# Mutating a nanobody against a DUF1491 family protein

The target was a DUF1491 family protein from Devosiaceae.

Target sequence: MQQLRSDIWCAAFVRRHNDMGKFCVVSRRGDAIAGQIWIEVDHLDGTISLFTPAPGAMMDLPPEDRVFQKRFERADPITVKDRIAREIEFDQDLWVLSVDSRGDDLGLDMV

Starting nanobody, numbered sequentially rather than by an antibody scheme: ELQLVESGGGLVQAGGSLTVSCAASGRTLSDFAMGWSRQAPGKERELVAGILKNGATGYADSVKGRFTISRDNAKNTLYLQMNSLKPEDTAMYYCAADDSGVFYFEGPDDADYWGQGTQVTVSG

This is the structural model for those sequences.
Amino acid sequence: MQQLRSDIWCAAFVRRHNDMGKFCVVSRRGDAIAGQIWIEVDHLDGTISLFTPAPGAMMDLPPEDRVFQKRFERADPITVKDRIAREIEFDQDLWVLSVDSRGDDLGLDMV
Amino acid sequence: ELQLVESGGGLVQAGGSLTVSCAASGRTLSDFAMGWSRQAPGKERELVAGILKNGATGYADSVKGRFTISRDNAKNTLYLQMNSLKPEDTAMYYCAADDSGVFYFEGPDDADYWGQGTQVTVSG
């Protein structure tokens, strides 16, 4: 089966969360077809969580849907922003989505 | 067809306050996700505040706690109240509206409608 294009996946994610009343935006546009997708969550308490694609070594087979890991949990915003900035230097195709949410249930497939 | 006209820009001292307005005509603002973007000389345009159709608001880190976006549906007008202004806030401020509801904070913006902009200059 074919993975959904990154641009369509991101737009669907943003609209879904906006429809639930959450403020959700694309902070950085990546490659439309296959750009990797990172999601930062502002918990509105001075902390940010970061979700990144699960490493292939943690999965037996490539999944049909995108699968995420929680790379940082309620961390200092500077730490998360610095990690994103460093990834952008190596991967210019990266998407960054930003969500305002007090919780961290984003409806993601998690490892 | 939605038309957006910004006003209220001007020169203000650092630490001061200013409100910019975006008057809409042709369609009702409540039908759109809306935002304020700014562009400083030599920099890319950035979204600083947004308000969704359902009224939820969000802000760029650089303006959180200082700027407030609001919408007056009776006047069909979007506002940005800017407090504790800094020289770094100097920019052309644009009102934007989008039917899709997707906002982009950096890089190219896909908003369906844009105003002409209003200049805010912060001295000091």

All structures and outcomes here were computed predictions, not laboratory measurements.

## G50Y and F103T

Pairing G50Y in CDR2 with F103T in CDR3 was predicted to be harmful. In the starting nanobody, Gly50 grazed target Phe23, while Phe103 rested against target Val25 and formed a backbone hydrogen bond with target Val26. The variant could not be placed reliably, leaving crowding and lost packing as possible explanations.

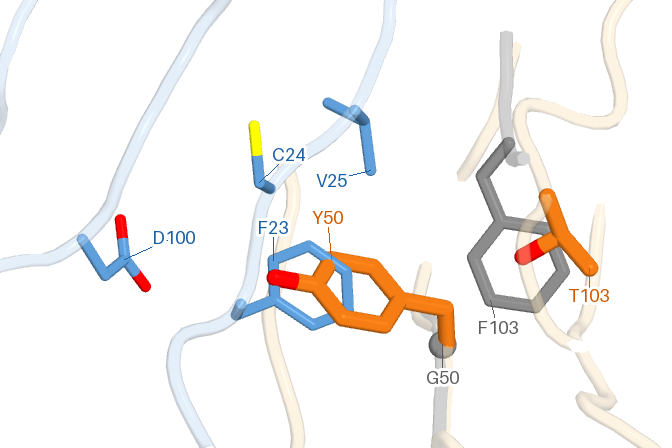
F103T and G50Y overlaid on the earlier design's pose near target Phe23 and Val25, with old side chains gray, new ones orange and target residues blue. In every panel, a dashed line is a polar contact in that particular model; the text follows the consensus of the predictions, so the two can differ.

## G58A and E106S

G58A in CDR2 with E106S in CDR3 was computed to be unfavorable. Gly58 had lightly touched target Phe23 and Asp100, and Glu106 had brushed target Ser27. No dependable pose emerged, and these marginal contacts did not explain the decline.

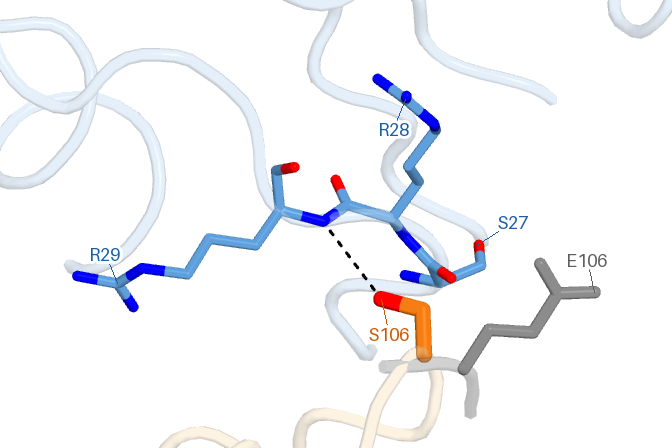
E106S beside target Ser27, Arg28 and Arg29.

## L52I, A56R and F105L

The next variant combined L52I and A56R in CDR2 with F105L in CDR3 and was predicted to be harmful. Leu52 had lain against target Asn18 and Phe23, Ala56 near target Gly21 and Phe23, and Phe105 against target Val25 and Ser27. The new arrangement was uncertain, and no single mutation could be blamed.

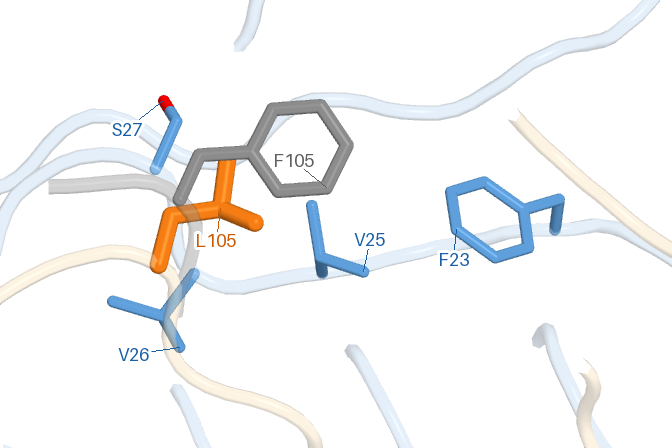
F105L with target Phe23, Val25, Val26 and Ser27.

## E106D and D110G

Together, the CDR3 mutations E106D and D110G were computed to be favorable, and the variant replaced the starting nanobody as the best design so far. Whereas Glu106 had only skimmed target Ser27, Asp106 packed against target Arg28 and Arg29, forming both a salt bridge with Arg29 and a hydrogen bond to its backbone.

Gly110 gave up a salt bridge to that arginine, but binder Asp109 gained one. The rearranged acidic groups probably suited this basic patch better, although neither mutation was tested alone.

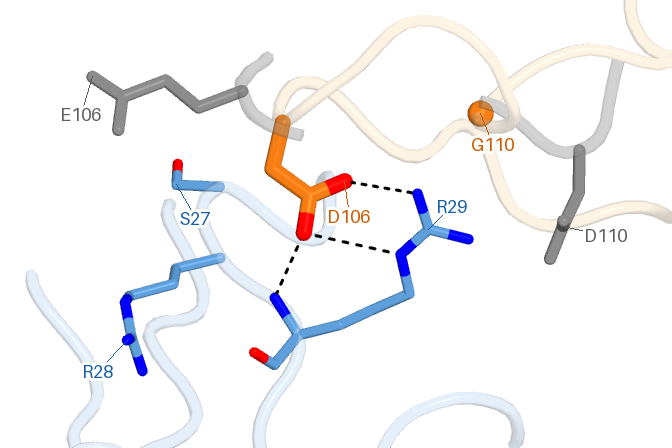
E106D and D110G near target Ser27, Arg28 and Arg29.

## Y104R and G107F

Adding Y104R and G107F in CDR3 was predicted to be very harmful. Tyr104 had packed against target Val26 and Arg29, while Gly107 had no consistent partner. Repulsion between the new arginine and target Arg29 was plausible, but there was no trustworthy pose to show it.

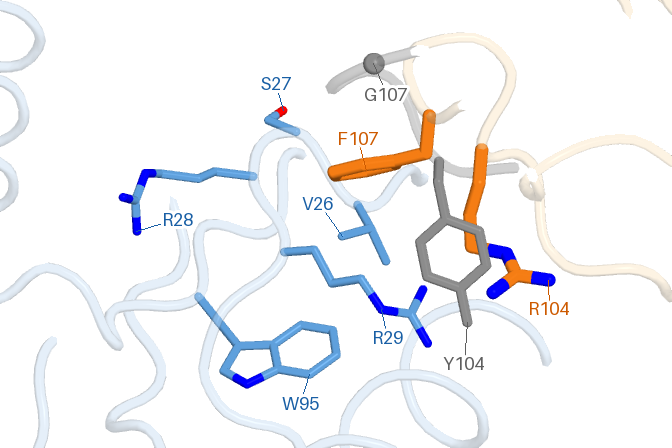
Y104R and G107F with target Val26 through Arg29 and Trp95.

## G50W

On its own, G50W in CDR2 was computed to be strongly unfavorable. The glycine had just reached target Phe23, and with tryptophan the nanobody had no reliable placement. The site probably lacked room for a large ring.

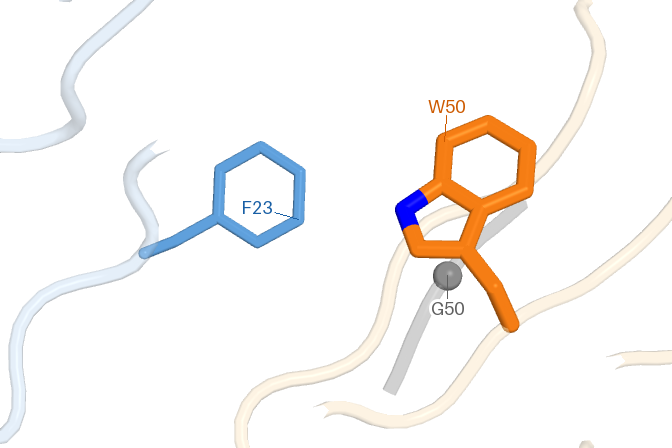
G50W next to target Phe23.

## G50L and N54Q

The CDR2 pair G50L and N54Q was predicted to be harmful. Asn54 had hydrogen-bonded to the backbone of target Asn18. The longer glutamine may have disturbed that bond, or leucine may have crowded target Phe23, but the variant's geometry remained unresolved.

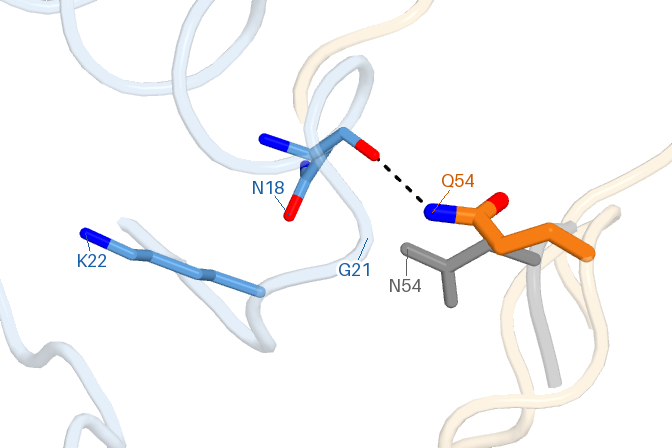
N54Q near target Asn18, Gly21 and Lys22.

## F103M

F103M in CDR3 was predicted to be harmless but offered no advantage, so it was not kept. Like phenylalanine, methionine lay against target Val25 and kept the backbone bond to target Val26. A flexible hydrophobic chain apparently served as well as the ring.

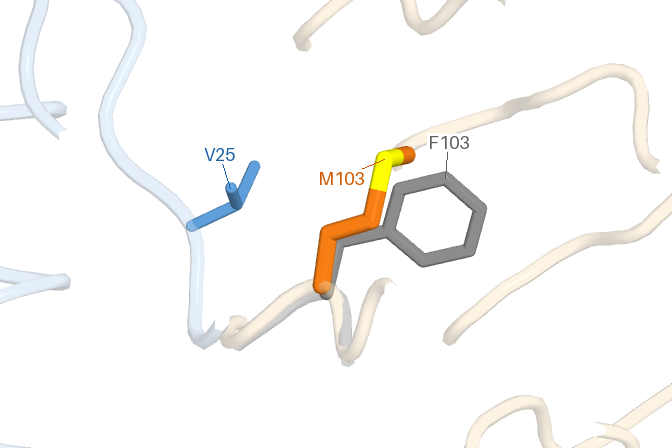
F103M beside target Val25.

## L52I, G101Y and Y104M

Combining L52I in CDR2 with G101Y and Y104M in CDR3 was computed to be unfavorable. Leu52 had contacted target Phe23, Gly101 had skirted the target helix around Arg15, and Tyr104 had covered target Val26 and Arg29. With several sites altered and no credible pose, the cause stayed open.

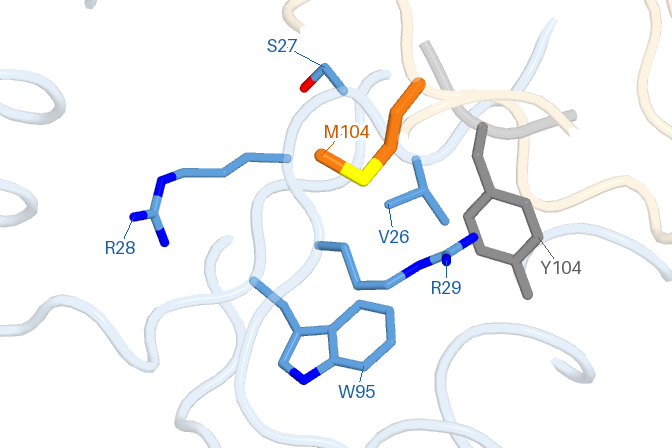
Y104M with target Val26 through Arg29 and Trp95.

## G58A

Tested alone, G58A in CDR2 was predicted to be harmful. Gly58 had made only glancing contact with target Phe23 and Asp100, yet adding a methyl group left the complex poorly defined. Tight space or a backbone shape suited to glycine could explain both this result and the earlier pairing with E106S.

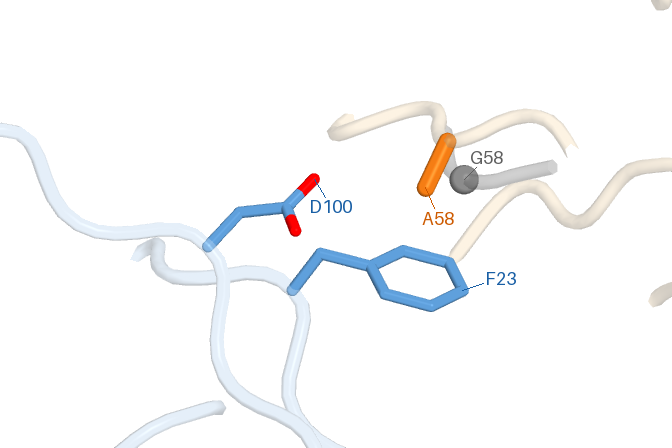
G58A near target Phe23 and Asp100.

## F105W

The single CDR3 mutation F105W was computed to be strongly favorable and was carried forward. Phenylalanine had packed against target Phe23 and Val25. Tryptophan retained Phe23 and the backbone bond to target Val26 but lost the Val25 contact, while binder Asn54 gained a hydrogen bond to the backbone of target Lys22.

The broader ring may have fitted target Phe23 better and helped seat CDR2, though the contacts did not fully explain so large a gain.

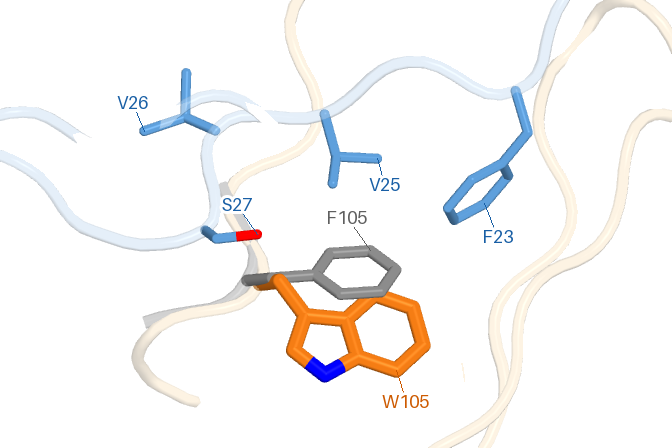
F105W with target Phe23, Val25, Val26 and Ser27.

## S100E, G101K and F103R

Introducing S100E, G101K and F103R into CDR3 was predicted to be very harmful. Binder Ser100 and Gly101 had bordered target Arg15, and binder Phe103 had covered target Val25. No reliable pose resulted. Lysine near an arginine and a charge against valine were both plausible liabilities.

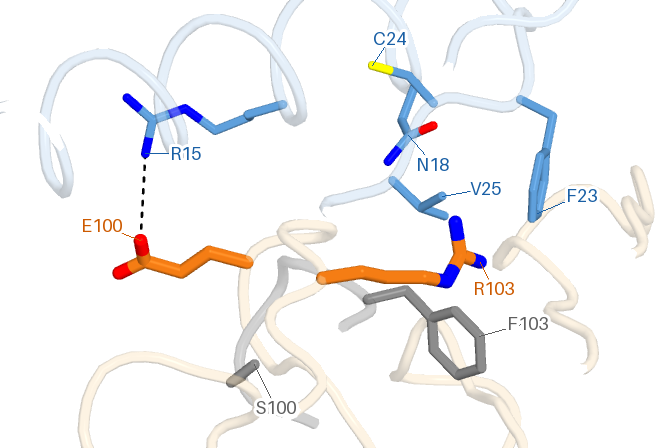
F103R and S100E near target Arg15, Asn18, Phe23 and Val25.

## G101D and V102I

G101D with V102I, both in CDR3, was predicted to be helpful, and this variant became the best design so far. Asp101 formed a salt bridge with target Arg15, which glycine had scarcely reached. Ile102 kept valine's contacts with target Ala11 and Val14, though not Arg15, and binder Leu52 gained packing against target Val25. Charge pairing was a likely contributor, but the two mutations were not separated.

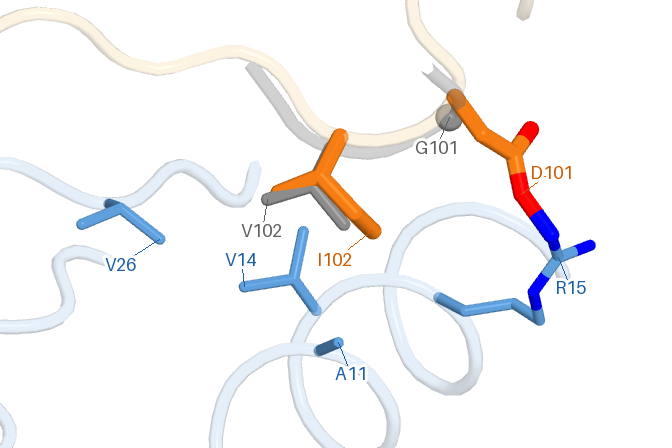
V102I and G101D beside target Ala11, Val14, Arg15 and Val26.

## A33I, G107D and A111F

A variant carrying A33I in CDR1 with G107D and A111F in CDR3 was computed to be favorable, and all three mutations were kept. Asp107 turned a faint contact with target Arg29 into a salt bridge, while binder Leu52 lost its packing against target Val25. Binder positions 33 and 111 had no persistent target contact before or after. The bridge offered the simplest explanation, although indirect effects on loop shape remained possible.

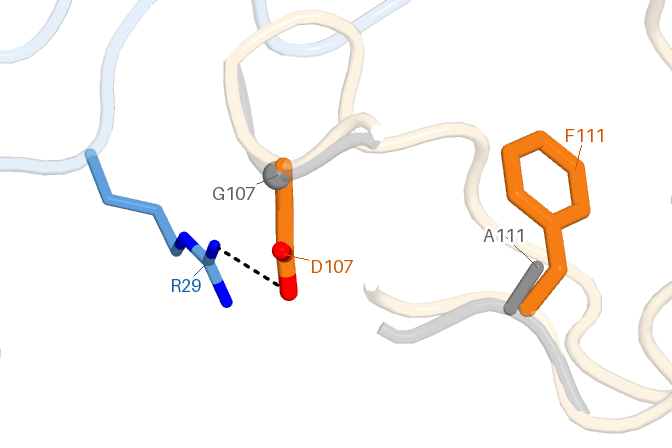
G107D and A111F with target Arg29.

## W105F and D106Y

The reversion W105F, made alongside D106Y in CDR3, was computed to be unfavorable. Phe105 regained target Val25, and Tyr106 spread along target Val26 through Arg29. However, the hydrogen bond and salt bridge from Asp106 to target Arg29 disappeared, as did that arginine's bridge with binder Asp107 and packing with binder Tyr104. Broader packing apparently could not replace these interactions and the tryptophan.

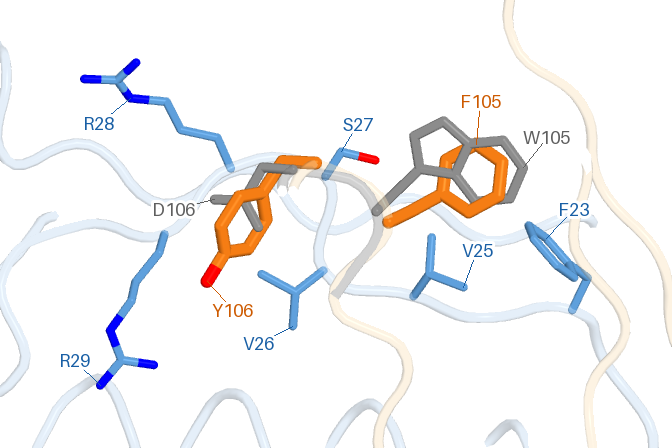
D106Y and W105F with target Phe23 and Val25 through Arg29.

## Y104R

By itself, Y104R in CDR3 was predicted to be harmful. Arginine preserved tyrosine's packing against target Val26 and Arg29 but brought a positive charge close to the latter. Binder Asp106 and Asp107 both lost their salt bridges to target Arg29, suggesting that the added charge disrupted the surrounding network.

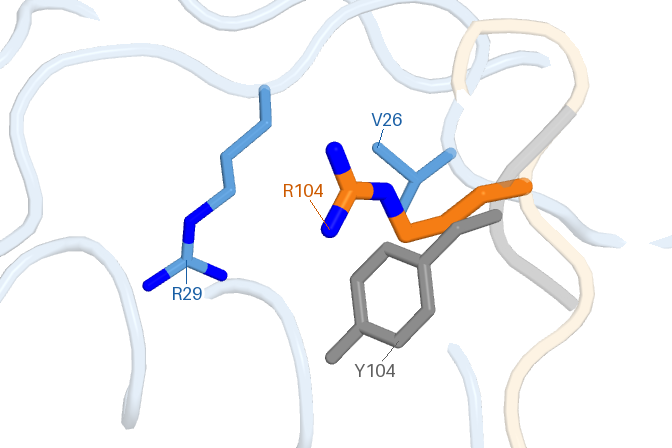
Y104R beside target Val26 and Arg29.

## F103M in the altered CDR3

Repeated on the best design so far, F103M was computed to be neutral and was not adopted. Packing against target Val25 and the backbone bond to target Val26 again survived, supporting the inference that this position did not require an aromatic ring.

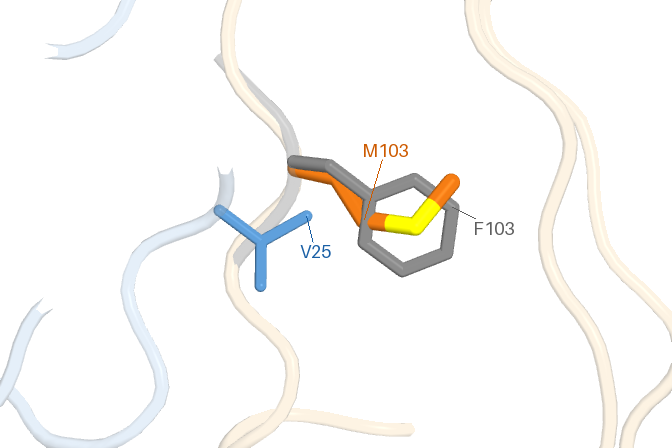
F103M next to target Val25.

## N54Y and W105L

N54Y in CDR2 together with W105L in CDR3 was predicted to be harmful. Asn54 had bonded to the backbone of target Asn18 and Lys22 and rested against target Gly21, whereas tyrosine merely brushed target Asn18 and Asp19. Leu105 kept the backbone bond to target Val26 but exchanged target Phe23 for Val25 and Ser27. Binder Asp107 also lost its bridge to target Arg29. Either mutation could have caused the decline.

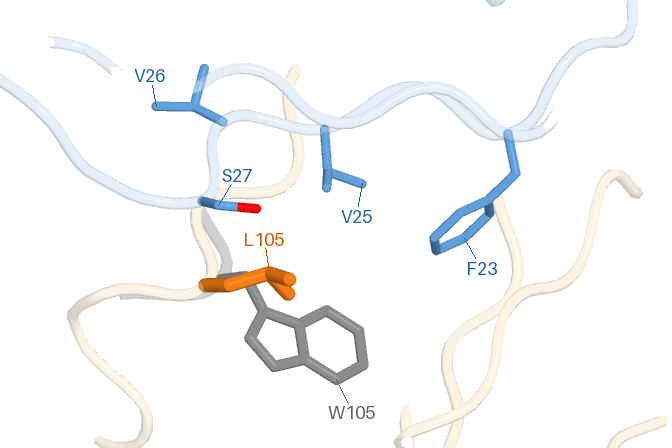
W105L with target Phe23, Val25, Val26 and Ser27.

## The resulting design

The best design overall carried A33I, G101D, V102I, F105W, E106D, G107D, D110G and A111F. It was computed to be far more favorable than the starting nanobody, with a confidently modelled interface.

Final sequence: ELQLVESGGGLVQAGGSLTVSCAASGRTLSDFIMGWSRQAPGKERELVAGILKNGATGYADSVKGRFTISRDNAKNTLYLQMNSLKPEDTAMYYCAADDSDIFYWDDPDGFDYWGQGTQVTVSG

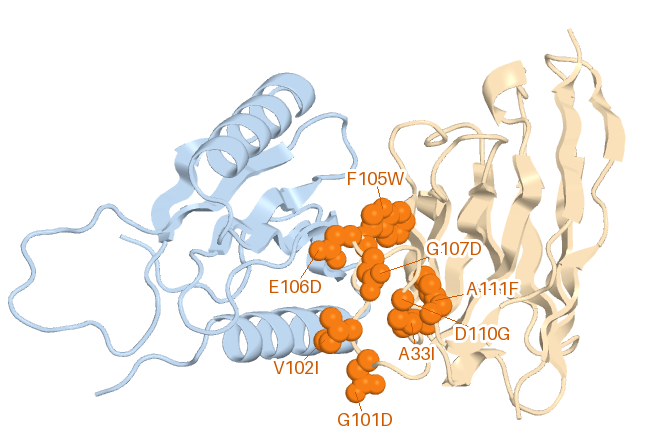
The whole final complex, with the target pale blue, the binder pale orange and side chains that differ from the start as orange spheres.

## What the predictions favored

The predictions favored a CDR3 whose backbone bonded to target Val26 through binder positions 103 and 105. Around this core they preferred Trp105 against target Phe23, Tyr104 against target Val26 and Arg29, and phenylalanine or methionine at 103 against target Val25. Valine or isoleucine at 102 covered target Ala11 and Val14.

Acidic side chains appeared to suit the flanking arginines, with Asp101 facing target Arg15 and Asp106 and Asp107 facing target Arg29, although each arrived with other mutations. Outside CDR3, the favored design retained Leu52 and Ala56 against target Phe23, Asn54 bonded to the target backbone, and framework Lys64 paired with target Asp42.

The predictions argued against enlarging binder Gly50 or Gly58 and against arginine at 104. Less directly, combined mutations cautioned against positive charge at binder positions 101 and 103, and against trading the polar contacts of Asn54 or Asp106 for aromatic bulk.